# Nanobody variants against a death-on-curing family protein

The target is a death-on-curing family protein: MRRISVGQVLLIHKYLIEVSGGVDGIRDYRLLDSAVQAPFQTFDGEDLYPGSMRKAAALCFGLIQNHPFIDGNKRIGVHVLDVFLQINGIHLQYSDEALVELGFSVADGMWGFAEILAWISRHTSDAAL

Starting nanobody, numbered sequentially along the chain: QWQLVESGGGLVQAGGSLRLSCTASGFLVSNNSMGWYRQTAGNEREWVALIALDGATFYADSVKGRFTISRDNAKNTVYLQMNSLKPEDTAVYYCTAIKYDDDDFKATSYWGQGTPVTVSS

Folding the sequences together gives this model.
């Protein structure tokens, strides 16, 4: 399984701020690192988040909820989810507005991990499994 | 001009049912995220149900299994079917439409006037 590094998240965030505006910068680096590393944690030698889809959902949830950046936390959360799935051979299909809906629904607390995972399942091609 | 008009509220006995309607004008319910909120006196509006852009439905834990959100695209109307009503469901119910904008990564909420529901024990 290919992973995404903190450095790669920072590059994606910089790009997102450049094209959409907002203040570039990290509010809390430890919360950023925690959000990036947490999906790969194990308990009793077992993955807490088995498989690419669960790990992508945990990445999205952690980045939005930990709020590690000054701006763009919703946007980075949903884009890192998409990038992580893509580098692991899972291709999403969604309207631009659906990705915005995901970001706001997670940030508002309406959608948690289970809802993000279900959203991934509804927007993936069967052939990409 | 985006407008939402709720109807179907009223007085009902505990264990009874009501169906709320929300008719939209100025936009299509099929192209937007639609939802229901409720408000009791002295409290903030609380989320009840959502039908997302892709048609998936979501419910607050307090109403799961009892309430059903749906839409009728031909009538440009969203419904909230409320079954097994409890006194705790007494509130003013508001319909909402959420417009998501990818260019600015924004969400804008539009609200109806509200329809009161009273559930007596």
């Amino acid at each position: 399984m290919r992973r995404i590094s903190v450095g790669q998240v920072l590059l994606i965030h910089k790009y997102l701020i450049e094209v959409s505006g907002g203040v570039d910068g990290i509010r809390d680096y430890r919360l950023l690192d925690s959000a990036v590393q947490a999906p790969f944690q194990t308990f009793d030698g077992e993955d807490l988040y088995p498989g690419s889809m669960r790990k992508a959902a945990a990445l999205c949830f952690g980045l939005i909820q930990n709020h590690p950046f000054i701006d763009g936390n919703k946007r980075i959360g949903v884009h890192v989810l998409d990038v992580f799935l893509q580098i692991n051979g899972i291709h999403l299909q969604y309207s631009d507005e659906a990705l915005v809906e995901l970001g706001f629904s997670v940030a508002d607390g309406m959608w948690g991990f289970a809802e993000i995972l279900a959203w991934i399942s509804r927007h993936t091609s069967d052939a990409a499994l | 001009q985006w407008q939402l008009v709720e109807s179907g509220g009223g007085l009902v006995q505990a264990g009874g049912s009501l169906r709320l309607s929300c008719t939209a004008s100025g936009f299509l319910v099929s192209n937007n995220s639609m939802g229901w909120y409720r408000q009791t006196a002295g409290n903030e509006r609380e989320w009840v149900a959502l039908i997302a852009l892709d048609g998936a439905t979501f419910y607050a834990d307090s109403v799961k299994g009892r309430f059903t959100i749906s839409r009728d695209n031909a009538k440009n109307t969203v419904y909230l079917q409320m079954n097994s009503l409890k006194p705790e469901d007494t509130a003013v119910y508001y319909c909402t439409a959420i417009k998501y904008d990818d260019d600015d990564f924004k969400a804008t909420s539009y609200w109806g006037q509200g329809t009161p529901v009273t559930v007596s024990s």

All structures and changes in binding described here come from computation, not from measurement.

## CDR3 against the target's helices

The first mutant is Tyr100→Thr/Phe105→Pro. In the starting binder, Tyr100 lies against target Glu97, Val100, Glu101 and Phe104, while Phe105 sits among target Lys74, Arg75, Val78, Val100 and Phe104. When introduced into this binder, the pair is predicted to impair binding severely. The mutant cannot be placed reliably on the target, and the start remains the running best. Losing both aromatic rings probably removes much of the loop's hydrophobic contact, though neither substitution can be blamed alone.

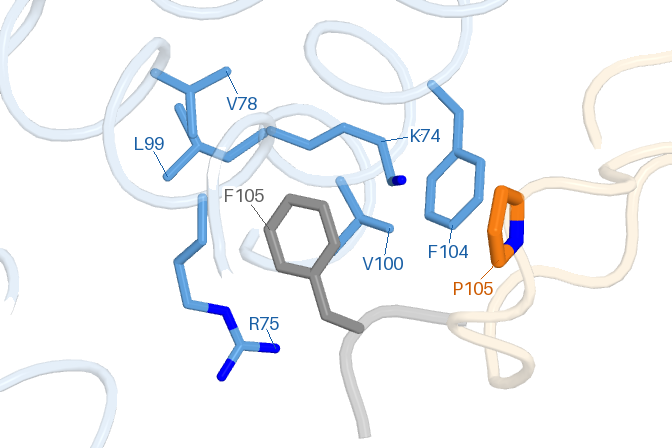
Phe105→Pro laid onto the earlier design's pose, with the old side chain in gray, the new one in orange and target residues, including Lys74, Val78 and Phe104, in blue. Here and below, any dashes link polar atoms that lie close in one sampled model; the text counts only contacts that most of the models share.

Asp102→Val replaces a binder carboxylate that rests against the similarly charged target Asp96. Incorporating it is expected to boost affinity, and the mutant becomes the running best. Valine contacts target Asp96 and Glu97, although binder Leu50 loses touch with target Met110. The likely benefit is that a compact, neutral side chain covers this acidic patch without being repelled.

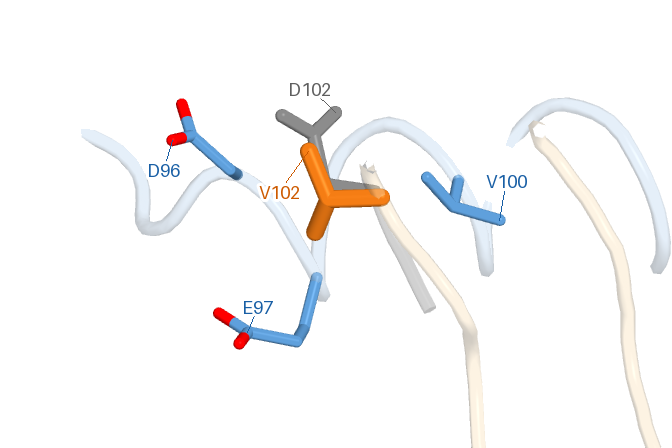
Asp102→Val beside target Asp96, Glu97 and Val100.

Tyr100→Leu changes a ring that, in the running best, touches target Val100, Glu101 and Phe104. The prediction for this substitution: strongly affinity-reducing, so tyrosine stays. Leucine reaches target Glu97, Val100 and Glu101 but not Phe104. Other contacts shift too, with new hydrogen bonds from binder Tyr37 to target Asp108 and from the binder's Asp104 backbone to target Arg75. These do not compensate, which suggests that the position needs tyrosine's reach and flat surface more than hydrophobicity alone.

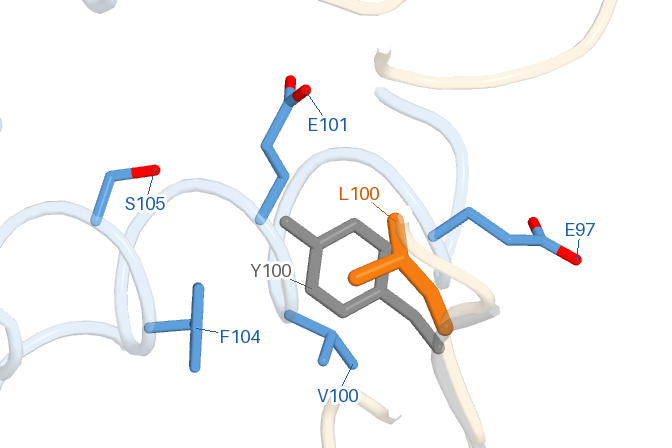
Tyr100→Leu among target Glu97, Val100, Glu101 and Phe104.

In Asp101→Gln/Phe105→Leu, the binder's aspartate only grazes target Val100, whereas its phenylalanine fills the site formed by target Lys74, Arg75, Val78, Val100 and Phe104. As modeled, the pair appears to impair binding greatly, and it is dropped. No dependable binding geometry emerges. Leucine may be too small to stand in for the ring, but an effect of Gln101 on the loop cannot be excluded.

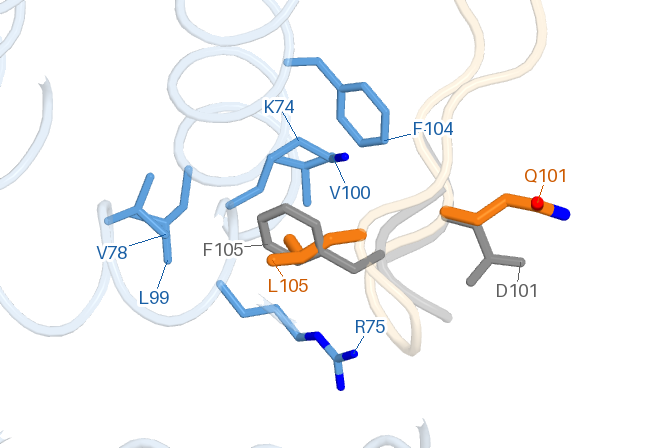
Asp101→Gln/Phe105→Leu, with target Lys74, Arg75, Val78, Val100 and Phe104.

## CDR2 and CDR3 around target Glu97

Leu53→His alters a CDR2 residue that leans on target Glu97 and Glu101 and hydrogen-bonds to the latter through its backbone. When introduced into the running best, it sharply impairs predicted binding, so leucine is retained. The resulting complex is too uncertain to read contacts from. A rigid, polar imidazole may fit poorly against the glutamates' carbon chains and displace the backbone bond.

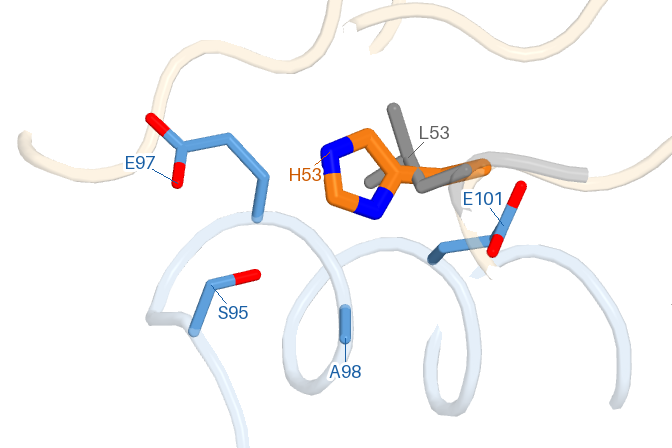
Leu53→His near target Ser95, Glu97, Ala98 and Glu101.

Val102→Glu replaces the binder valine that contacts target Asp96 and Glu97. Incorporating it is predicted to reduce affinity steeply, and valine stays. The mutant has no trustworthy position on the target. Charge repulsion is the likely cause, consistent with valine also outperforming aspartate here.

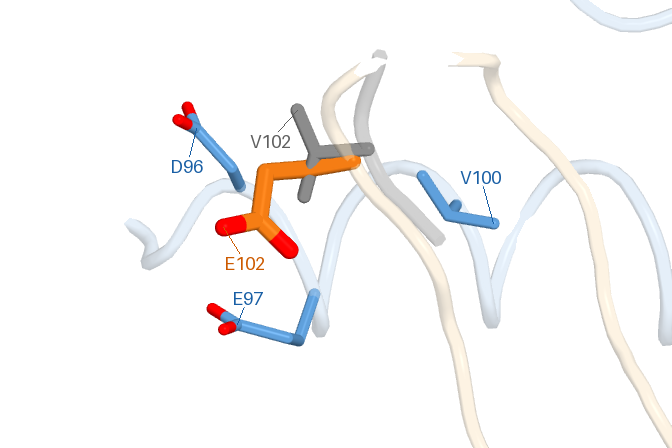
Val102→Glu beside target Asp96, Glu97 and Val100.

## CDR3 from target Lys74 to Asp108

Phe105→Glu exchanges the binder ring that lies among target Lys74, Arg75, Val78, Val100 and Phe104. Its computed effect: strongly affinity-reducing, leaving the running best unchanged. The model yields no reliable arrangement of the two chains. Despite the basic residues nearby, the site probably wants a large nonpolar group against its valines and the carbon chains of its lysine and arginine. That would also fit the mutants carrying proline or leucine here.

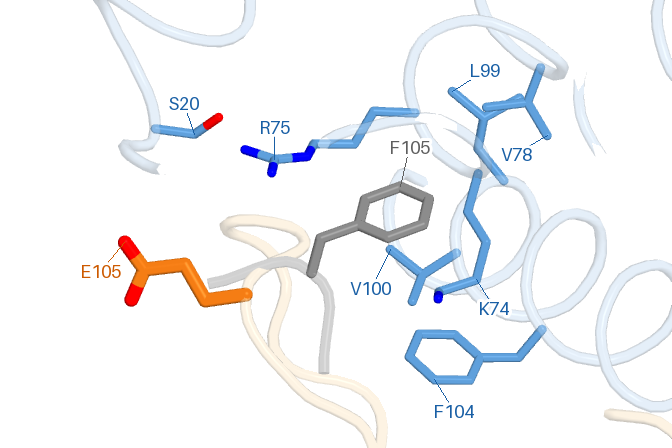
Phe105→Glu laid onto the earlier design's pose, among target Lys74, Arg75, Val78, Val100 and Phe104.

Lys106→Glu/Ala107→Gly changes a binder lysine that only brushes target Val100 and Phe104, and an alanine that rests on that same Phe104. Modeled together, the substitutions appear to enhance binding, and both enter the running best. Binder Glu106 forms a salt bridge with target Lys74, while Gly107 keeps only faint contact with target Phe104. Binder Ile98 now meets that ring, binder Phe105 trades it for target Leu99, and the binder's Asp103 backbone hydrogen-bonds to target Arg75. The new charge pair is a plausible cause, though glycine may also help the loop settle.

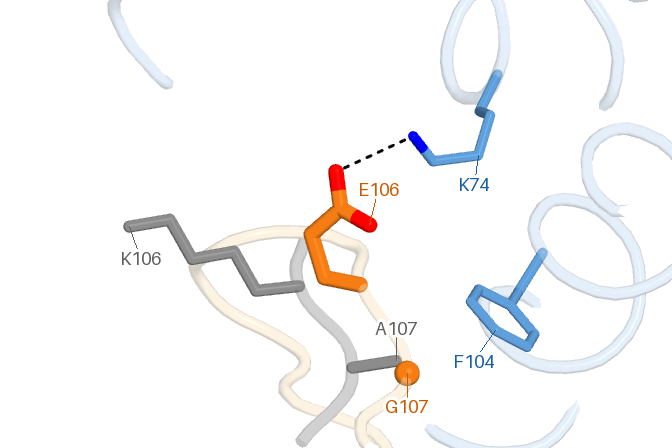
Lys106→Glu/Ala107→Gly with target Lys74 and Phe104.

Asp103→Gln/Ser109→Lys involves the binder aspartate whose backbone bonds to target Arg75 and a serine with no consistent target contact. When introduced into this binder, the pair improves predicted binding and is carried forward. Gln103 keeps the backbone bond, and Lys109 lies along target Phe104 while forming a salt bridge with target Asp108. Lysine's long carbon chain and charged tip seem well suited to an aromatic residue beside an acidic one, but its contribution is not separated from that of glutamine.

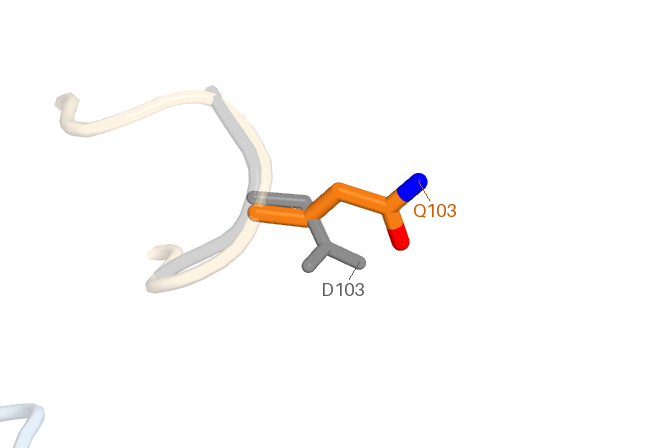
Asp103→Gln, with no target residue close enough to be drawn.

Gly107→Asp adds a side chain where the binder just skims target Phe104. Incorporating it is expected to reduce affinity, so glycine is kept. The aspartate contacts target Phe104 but sits close to the negative charge of target Asp108. Binder Ile98 and Tyr100 lose the target's Phe104 as binder Phe105 regains it, and the Gln103 backbone bond to target Arg75 disappears. Repulsion and the rearranged loop probably outweigh the added contact.

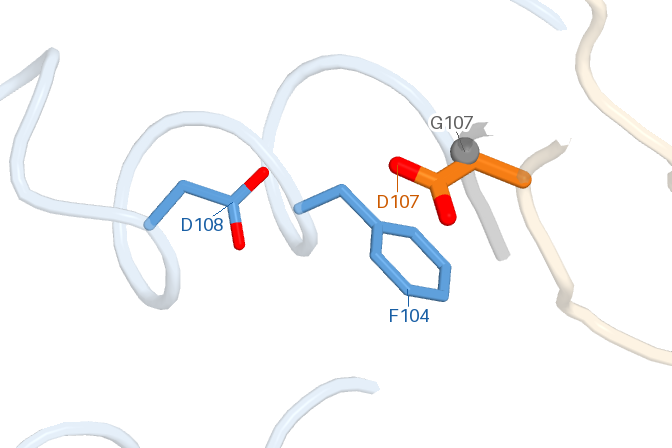
Gly107→Asp near target Phe104 and Asp108.

Asp104→Thr changes a binder residue in marginal contact with target Arg75. The prediction for this substitution: roughly affinity-neutral, and it is not adopted. Thr104 gains a backbone hydrogen bond to target Arg75. The contacts do not explain why this brings no clear benefit.

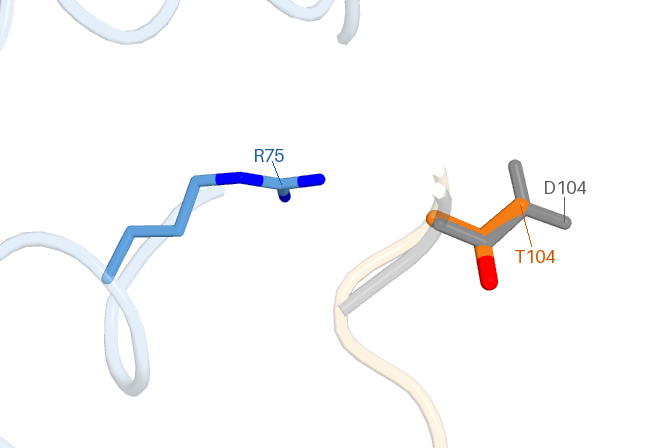
Asp104→Thr beside target Arg75.

Val102→Leu lengthens the binder side chain that sits against target Asp96 and Glu97. In the model it appears to impair binding, and valine remains. Leucine keeps those contacts and also reaches target Val100, but binder Gln103 loses its backbone bond to target Arg75. The extra bulk may nudge the loop out of place, so size seems to matter here as well as charge.

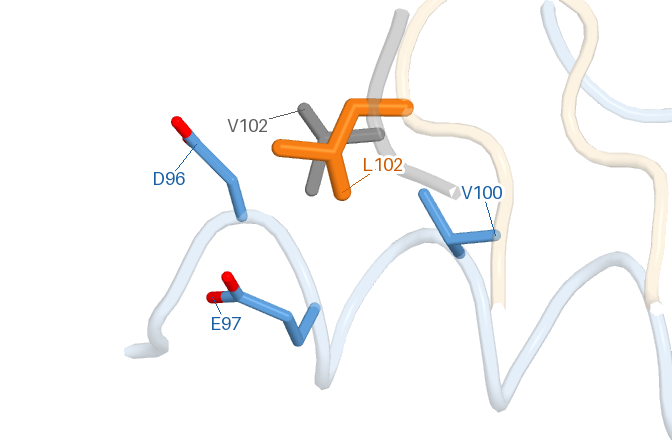
Val102→Leu against target Asp96, Glu97 and Val100.

## CDR2 at target Trp111 and CDR1 at target Glu101

Ala52→His/Phe58→Asp alters CDR2 residues that both touch target Trp111, with the phenylalanine also reaching target Glu115. When introduced into the running best, the pair is predicted to impair binding, and it is set aside. His52 still contacts the tryptophan, but Asp58 does not and brings its negative charge near target Glu115. Binder Leu50 also loses the tryptophan. Repulsion, crowding by histidine, or both could be responsible.

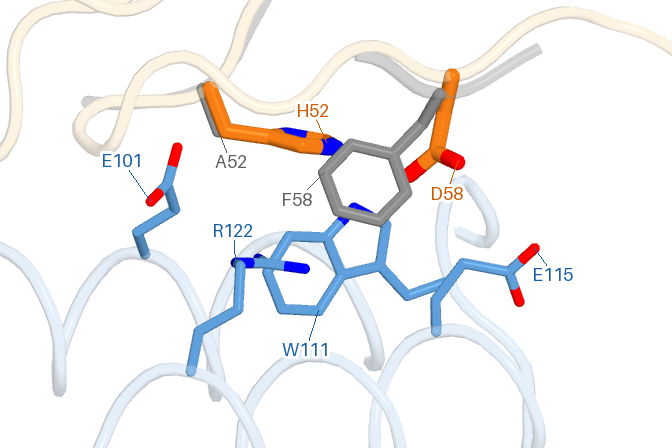
Ala52→His/Phe58→Asp with target Glu101, Trp111, Glu115 and Arg122.

Phe58→Ser changes only the binder ring lying against target Trp111 and Glu115. Incorporating it is predicted to boost affinity, and this mutant becomes the running best. Serine gives up the ring's packing and hydrogen-bonds to target Trp111. A small, uncharged polar group apparently suits this spot, offering a bond without the repulsion that aspartate would face.

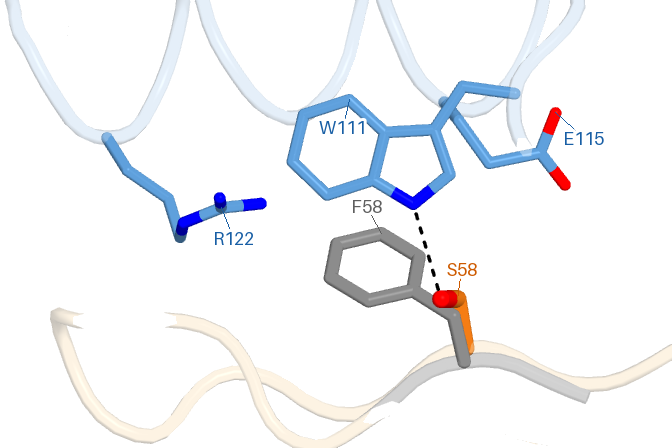
Phe58→Ser near target Trp111, Glu115 and Arg122.

Ser33→Asn replaces a CDR1 residue that hydrogen-bonds to target Glu101. Its computed effect: strongly affinity-reducing, so serine stays. Asparagine bonds to the same glutamate, leaving the loss unexplained by the contacts. There may simply be too little room for the larger amide.

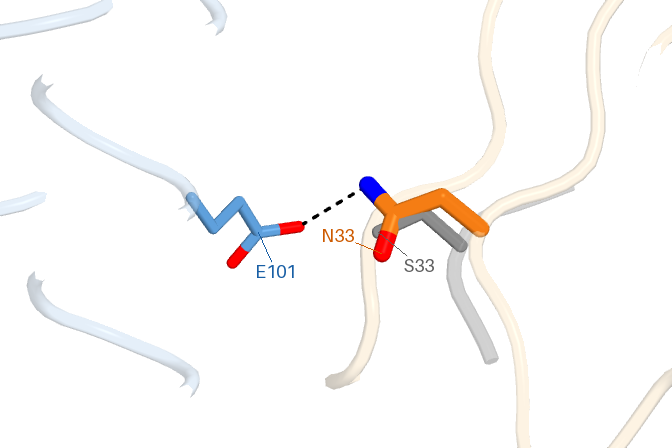
Ser33→Asn beside target Glu101.

## The whole interface

The best design overall carries Phe58→Ser/Asp102→Val/Asp103→Gln/Lys106→Glu/Ala107→Gly/Ser109→Lys. It is predicted to bind far better than the start, and its interface is modeled with confidence.

Final sequence: QWQLVESGGGLVQAGGSLRLSCTASGFLVSNNSMGWYRQTAGNEREWVALIALDGATSYADSVKGRFTISRDNAKNTVYLQMNSLKPEDTAVYYCTAIKYDVQDFEGTKYWGQGTPVTVSS

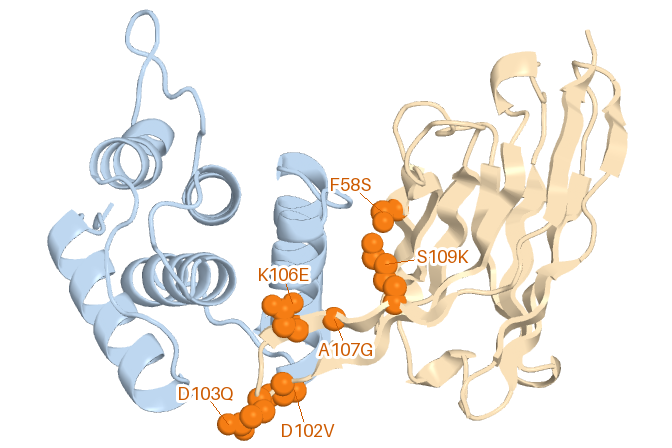
The final complex, with the target in pale blue, the binder in pale orange and the side chains that differ from the start as orange spheres.

The predictions favor aromatic anchors in CDR3: Tyr100 against target Val100, Glu101 and Phe104, and Phe105 among target Lys74, Arg75, Val78, Leu99 and Val100. Binder position 102 does best with compact, neutral valine over target Asp96 and Glu97. Complementary charges also look favorable, with binder Glu106 facing target Lys74 and binder Lys109 facing target Asp108, although they were tested only alongside Gly107 and Gln103, respectively.

Outside CDR3, the predictions favor small hydrogen-bonding serines at binder positions 33 and 58, and leucine at 53. The final model also pairs binder Asp54 with target Arg122, and framework Tyr37 and Trp47 with target Asp108 and Met110. The changes to avoid are replacing the aromatic anchors, enlarging binder Ser33 or Val102, putting histidine at 53, and placing acidic side chains near target Asp96, Asp108 or, less certainly, Glu115.